User: The target is an acyl-CoA thioester hydrolase from Rubritalea: MKEFPVYERRVQFCDTDMARIVHFSKVLCMVEEAEHALLHDIGVPAVDRDGGFPKVHVEIDYRSPLRYRDIAAIQFRLLEVGSKSLSYGFRIYVGERLAAEGRITTVLIDMEGKSRVISDEWRQTLSEYVADWEDVGQLGA

The starting nanobody, numbered sequentially along its chain, is: QVQLVESGGGLVQAGGSLRLSCAASGSNIGLFRSGWYRQAPGKQRELVAAIGRLSNPKYADSVKGRFTLSRDNAKNTVYLQMNSLKPEDTAVYYCNVQQLKNYWGQGTQVTVSS

Modelled complex:
């Protein structure tokens, strides 16, 4: 069984809406938690005094609901390091049930919101973490 | 860079105990899933035990009740307590941390004699 990187996040009451499931926009907030945890841990912070990596593209398919107190297991992978951009894939599971999947793209910007090139230092660090997406391992087997 | 240093392997008689340690650096082990895999000669690497940020530890059926996975976040270390060891537990044991990519230790040999 292949193991896939996982960030676990418990669904909070404030994530849910009148349908008693996680609001669609809060799913993206959970993905962002995973993104930031992984980036900060490797020394490439998603936001700092010189700017940040805002999302410029999001694709998400909602496969099944997330509910209060579920442990959302967020698989999150860096797929590509562009000149100014980072591309990621994600899948969210509850146990073995797929709840959501998709992709995000971020772009490095300065404090004025102008895009800028990812430094050689960060590129070297990030390139070590680029991984294949199609060989996703099962969670909790 | 994430580095994993395993220790605690060795030769032990059946019924005995060993405690494996994996000290991590370059990553906060408490944020991500980590654990132990093993590989016996001629066999595929298999999960032994894993612990996530929030979920309870999971164990392979063959080791449930005999092995205990624990994590000391202050020491950035994960442990595998192996009790009631059997010859079938003989393998190279690998520490694993799942971050943006998988990190593996170099492995530590555990040999259980009958």
């Amino acid at each position: 069984m292949k193991e896939f990187p996982v960030y676990e996040r418990r669904v909070q009451f404030c994530d849910t809406d009148m349908a008693r499931i996680v609001h669609f926009s809060k799913v993206l907030c959970m993905v962002e938690e995973a993104e930031h945890a992984l980036l900060h841990d490797i020394g490439v912070p998603a936001v700092d005094r010189d700017g940040g990596f805002p999302k410029v593209h999001v694709e998400i398919d909602y496969r099944s609901p997330l509910r209060y107190r579920d442990i959302a297991a967020i698989q999150f992978r860096l797929l590509e390091v562009g000149s100014k951009s980072l591309s990621y894939g994600f899948r969210i599971y509850v146990g073995e049930r797929l709840a959501a999947e998709g992709r995000i793209t971020t772009v490095l910007i300065d404090m004025e919101g102008k895009s800028r090139v990812i430094s050689d230092e960060w590129r070297q660090t990030l390139s070590e973490y680029v991984a294949d997406w199609e060989d996703v391992g099962q969670l909790g087997a | 860079q994430v580095q994993l240093v395993e220790s605690g392997g060795g030769l032990v008689q059946a019924g005995g105990s060993l405690r494996l340690s994996c000290a991590a650096s370059g990553s906060n082990i408490g944020l991500f899933r980590s654990g132990w895999y093993r590989q016996a000669p001629g066999k595929q690497r298999e999960l032994v035990a894993a612990i996530g940020r929030l979920s309870n530890p999971k164990y392979a059926d063959s080791v449930k009740g005999r092995f205990t996975l624990s994590r000391d976040n202050a020491k950035n270390t994960v442990y595998l307590q192996m009790n009631s060891l059997k010859p079938e537990d003989t393998a190279v044991y690998y520490c694993n941390v799942q971050q943006l990519k998988n990190y593996w230790g170099q492995g530590t040999q555990v040999t259980v004699s009958s």

Where does it sit?

Reply: It covers the target's N-terminal loop around E3, the strand from V6 to R10, a helix bearing L38 and D41, and nearby R77, E128 and Y129. Its CDR1 meets that helix, CDR2 follows the strand, and CDR3 reaches from E3 to Y129. All structures and binding changes here are computed predictions, not measurements.

User: Each step edits the incumbent, the best nanobody so far. With S27R and L54H, is the predicted binder stronger or weaker?

Reply: Much weaker. In CDR1, S27 hydrogen-bonds to target D41, while L54 in CDR2 lies against target E8, R9 and R10. The variant has no reliable placement, so its contacts are unknown. Arginine may be too long for the serine's spot, or histidine too polar for the leucine's.

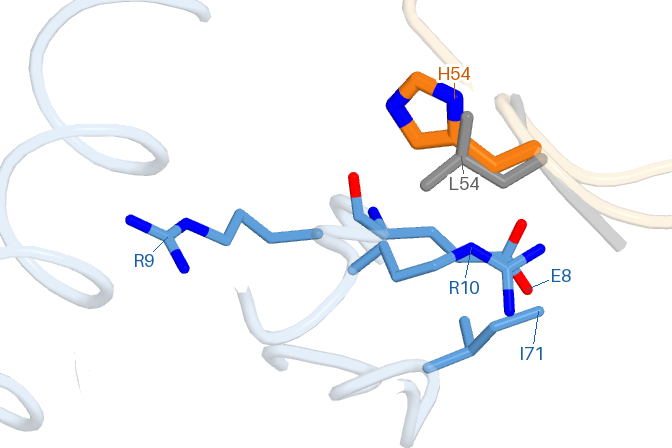
L54H overlaid on the incumbent's pose near target E8, R9 and R10, with the old side chain gray, the new orange and target residues blue. In every panel, a dashed line is a polar contact in that particular model; the discussion ignores those that don't recur across predictions.

User: Predict the consequence of S27T and L100I for target engagement.

Reply: Probably far weaker engagement. L100 in CDR3 nestles against target L38 and Y129. Both edits add a branch next to the backbone, which could disturb that fit or the bond from S27 to target D41, but the variant's pose is too uncertain to tell.

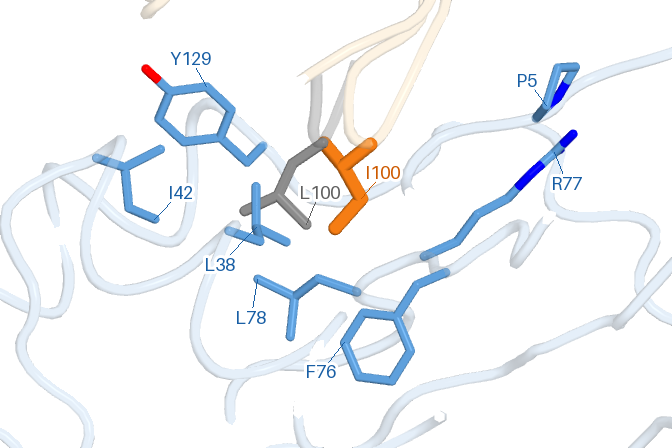
L100I near target L38, F76 and Y129.

User: Do L31Y, R33I and Y103F give the target a stronger predicted partner?

Reply: No, a weaker one, with no dependable pose. CDR1's L31 and R33 only graze the target. In CDR3, Y103 rests on target Y129 and hydrogen-bonds to it, and phenylalanine lacks the hydroxyl. No single edit can be blamed.

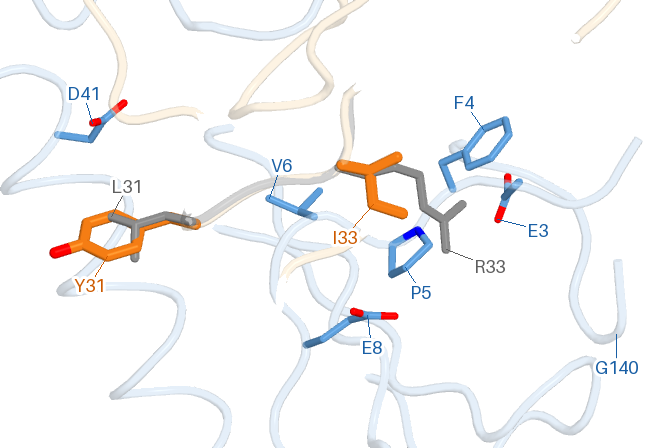
R33I and L31Y near target E3, V6 and D41.

User: Is the G52L, S55A variant predicted to bind worse than the incumbent?

Reply: Yes, far worse, and it finds no settled position. In CDR2, S55 hydrogen-bonds to target E8 through both backbone and side chain, and G52 skims the same residue. Alanine removes the hydroxyl, while leucine may crowd the loop.

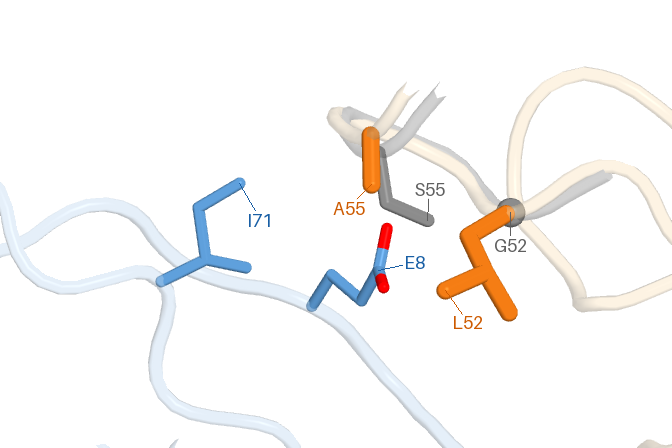
S55A and G52L overlaid on the incumbent's pose near target E8 and I71.

User: What's the predicted binding outcome of Q98L and Y103F?

Reply: No meaningful shift, so the starting design stays. CDR3 position 98 trades a hydrogen bond to target E3 for nonpolar contact with E3, F4 and P5. F103 still leans on target Y129 without the hydrogen bond, and L100 loses its backbone bond to target R77. The new packing may offset these losses.

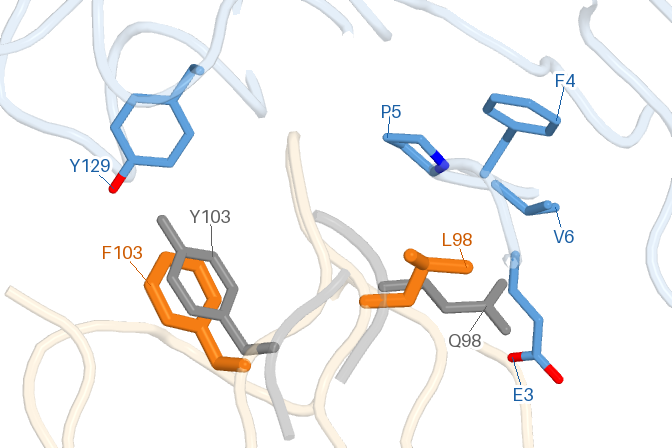
Q98L and Y103F near target E3, F4, P5 and Y129.

User: Do L100K and Y103W enhance predicted affinity?

Reply: No, it is greatly diminished, and the pose is unresolved. Lysine would bring a charge to the greasy patch around target L38 and Y129, and tryptophan needs more room than the tyrosine beside Y129.

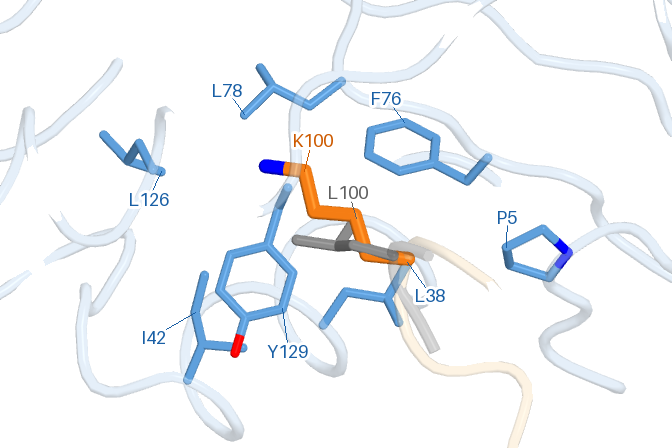
L100K overlaid on the incumbent's pose near target L38, F76 and Y129.

User: Would G52F with L100N make a stronger or weaker binder?

Reply: A much weaker one is predicted, with no trustworthy placement. Asparagine is short and polar for leucine's seat against target L38 and Y129. Position 52 also gains bulk beside target E8, so either edit could be responsible.

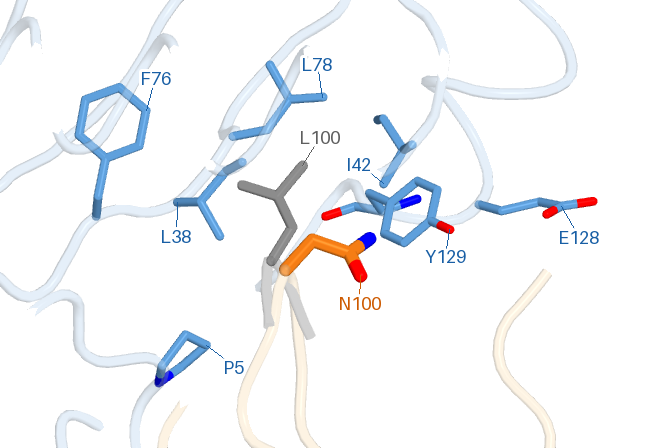
L100N overlaid on the incumbent's pose near target L38, F76 and Y129.

User: What should G26I, L31F and L54F do to engagement?

Reply: It is expected to fall sharply, leaving no clear pose. CDR1's G26 and L31 brush target D41, and L54 fits along target E8 to R10. All three side chains grow, so crowding is plausible.

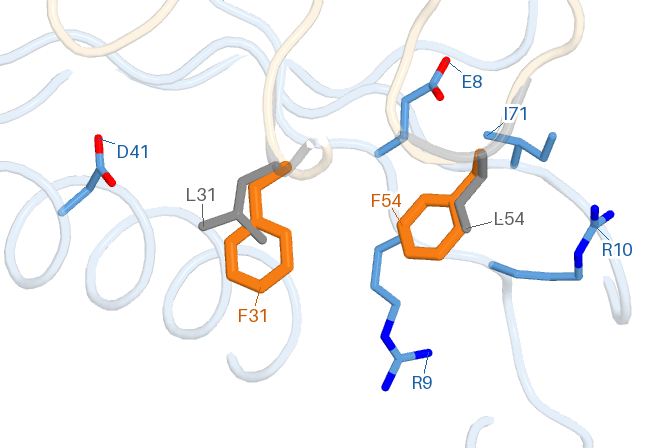
L54F and L31F overlaid on the incumbent's pose near target E8, R10 and D41.

User: Do G26I and K101R make a stronger partner?

Reply: No, a far weaker one is predicted, its placement uncertain. K101 in CDR3 lies against target E128 and hydrogen-bonds to its backbone. Arginine keeps the charge but changes the shape. G26I recurs here, so the loop may need glycine's flexibility, though that edit is never tested alone.

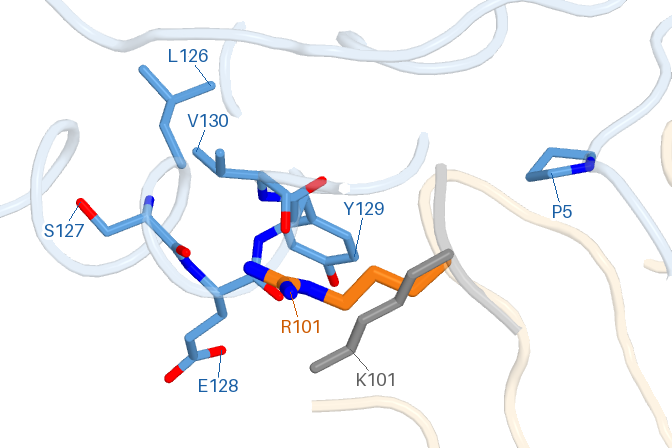
K101R overlaid on the incumbent's pose near target E128 and Y129.

User: Is the N28S, N102E variant worse at binding?

Reply: Yes, it is modelled as worse, without a firm pose. N28 in CDR1 bonds to target D41 through its backbone, which serine could also do. N102 in CDR3 bonds to the backbone of target E3, and glutamate may be too long for that role.

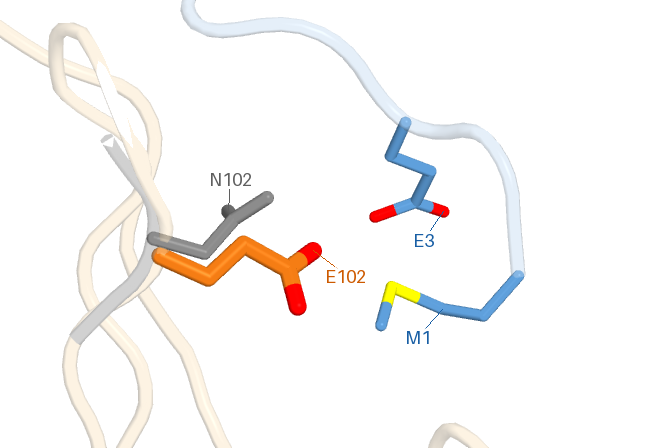
N102E near target M1 and E3.

User: What's the outcome of S55G, Q99G and N102S?

Reply: A large predicted reduction, with no credible placement. The original side chains hydrogen-bond to target E8, D41 and E3, respectively. Shortening them all may remove those anchors, and the glycines could loosen CDR2 and CDR3.

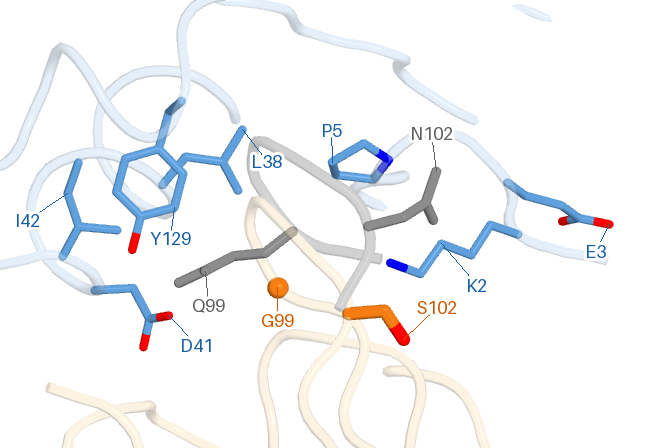
Q99G and N102S near target E3, L38 and D41.

User: Do L31S and Q99G enhance affinity?

Reply: No, predicted affinity drops, and the pose is doubtful. Glycine again removes the side chain with which Q99 reaches target D41. L31 only skims target Y7 and D41, but it might support CDR1's shape.

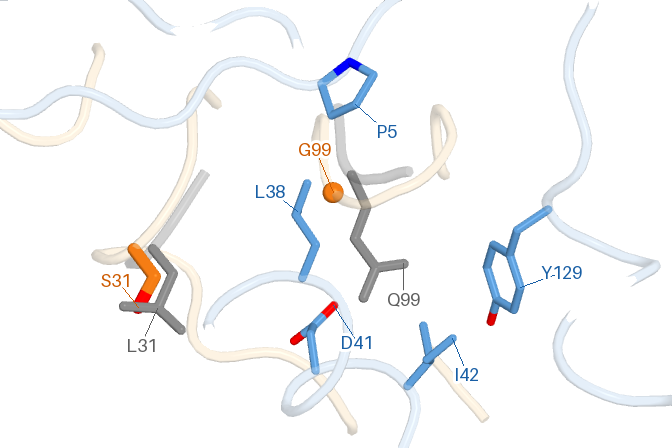
Q99G and L31S near target L38, D41 and I42.

User: With L54I and Q99N, is the binder stronger or weaker?

Reply: Stronger, by prediction, and it becomes the incumbent. I54 keeps leucine's contacts with target E8 to R10 and also reaches I71. N99 retains the bond to target D41 and adds contact with I42. Elsewhere, binder F32 gains target Y7 and A37, while L100 loses its bond to target R77 and Y103 its packing against Y129. A snugger nonpolar fit may outweigh those losses.

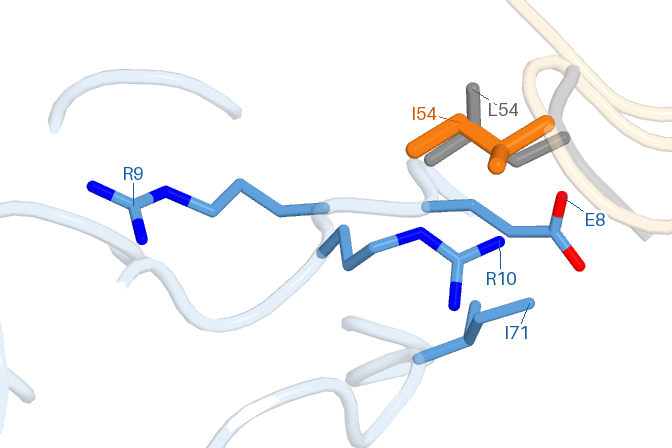
L54I near target E8, R9, R10 and I71.

User: Predict the consequence of S34T, Q98A and N102D.

Reply: Probably stronger engagement, so all three carry forward. D102 exchanges contact with target E3 for a salt bridge to R77. A98 gives up glutamine's bonds, by now to the backbone of target F4 and V6, and CDR1 position 34 makes no steady contact either way. Binder R33 gains a backbone-to-backbone bond with target V6, L100 leaves target I42 and gains F76, and Y103 regains target Y129. The small alanine may let the loops settle closer, but the credit is shared.

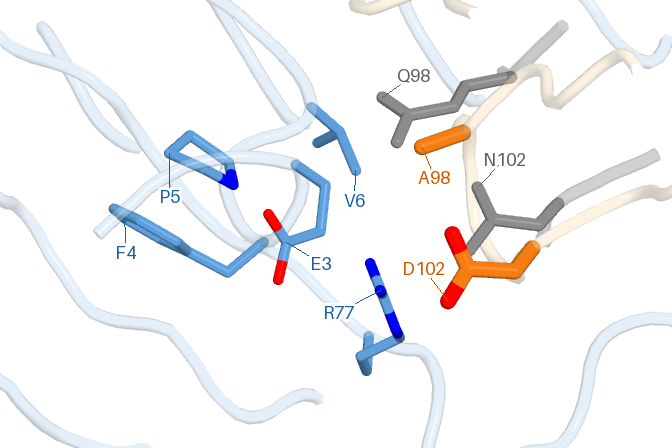
Q98A and N102D near target E3, V6 and R77.

User: Do S27P, S55T and A98L give a stronger predicted partner?

Reply: No, a far weaker one that cannot be placed reliably. Proline removes the hydroxyl facing target D41 and stiffens CDR1. Threonine keeps the hydroxyl facing target E8 but adds a methyl. Leucine at 98 was tolerated earlier, though in a different background.

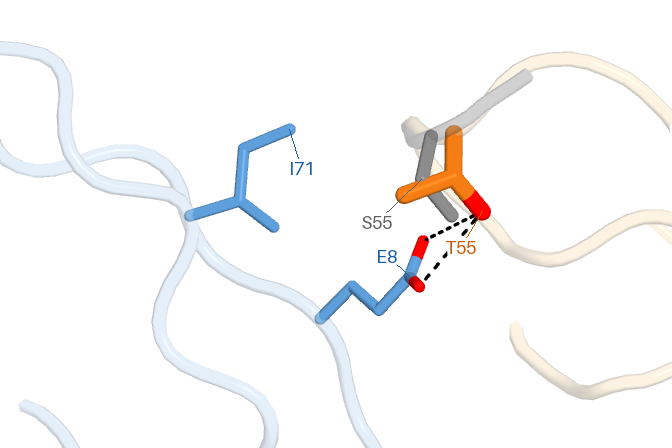
S55T near target E8 and I71.

User: Is the I54L, L100A, D102S variant worse?

Reply: Yes, far worse in the prediction, with no stable pose. Alanine cannot fill the space among target L38, F76 and Y129, and serine cannot form the salt bridge to R77. Leucine at 54 served the starting design, so it seems unlikely to explain the whole drop.

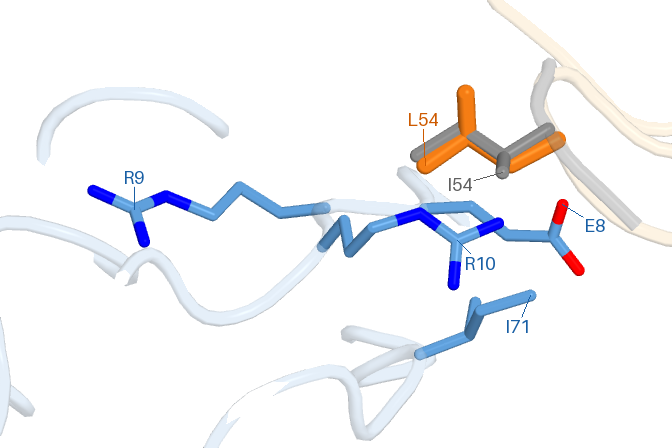
I54L near target E8, R10 and I71.

User: What's the binding outcome of N99T and Y103H?

Reply: A predicted improvement, giving a new incumbent. N99 by now only brushes target residues such as L38 and D41, and T99 does likewise. H103 rests against target Y129 as tyrosine does. These contacts don't explain the gain.

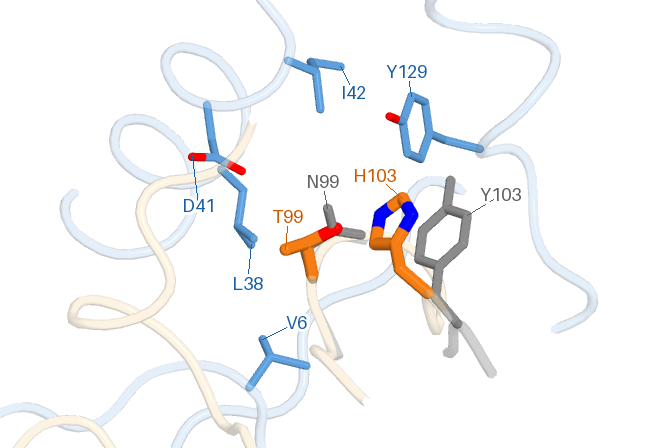
N99T and Y103H near target L38, D41 and Y129.

User: Do N28V, R33N and I54G enhance affinity?

Reply: No, it is predicted to be greatly diminished, with no convincing pose. Glycine removes the side chain covering target E8 to R10 and I71. Asparagine may lose arginine's contact with target F4, and valine could distort the backbone that bonds to target D41.

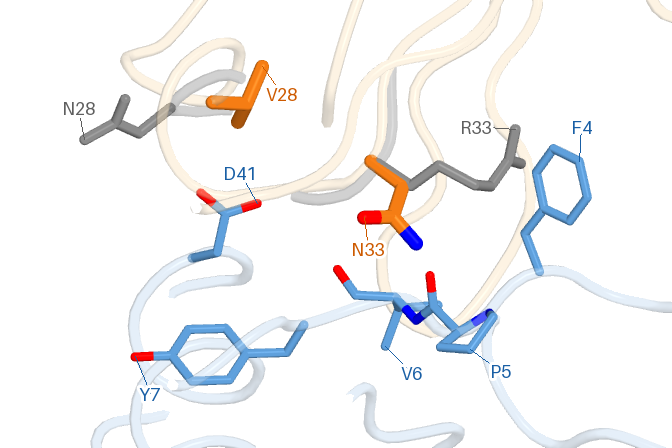
R33N and N28V overlaid on the incumbent's pose near target F4, V6 and D41.

User: Which design comes out best, and what does this target want?

Reply: The best carries S34T, L54I, Q98A, Q99T, N102D and Y103H. Its modelled interface is confident, and it is predicted to bind far better than the start: QVQLVESGGGLVQAGGSLRLSCAASGSNIGLFRTGWYRQAPGKQRELVAAIGRISNPKYADSVKGRFTLSRDNAKNTVYLQMNSLKPEDTAVYYCNVATLKDHWGQGTQVTVSS

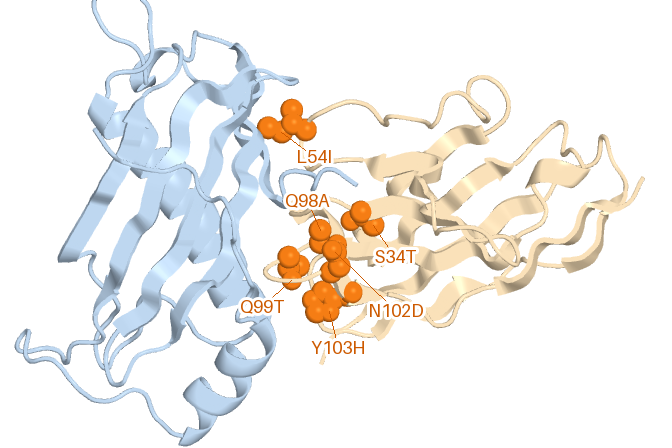
The final complex, with the target pale blue, the binder pale orange and side chains that differ from the start as orange spheres.

The predictions favor nonpolar anchors framed by hydrogen bonds, though every step combines edits, so individual preferences are inferences. On the binder, keep leucine at 100 against target L38, F76 and Y129, phenylalanine at 32 against Y7, A37, L38 and D41, and an aliphatic side chain, preferably isoleucine, at 54 along E8 to R10 and I71.

Small serines suit binder positions 27 and 55, bonding to target D41 and E8. Binder N28, R33 and R53 add backbone bonds to target D41, V6 and E8. The best design pairs alanine at 98 with threonine at 99, and sets K101 and a histidine ring at 103 against target Y129. D102 is less certain, since it ends up near the like-charged target E3, without its earlier salt bridge.

The predictions discourage bulk at binder glycines 26 and 52, glycine at 54 or 99, rings at 54, and replacing S27, S55 or L100, even with close relatives.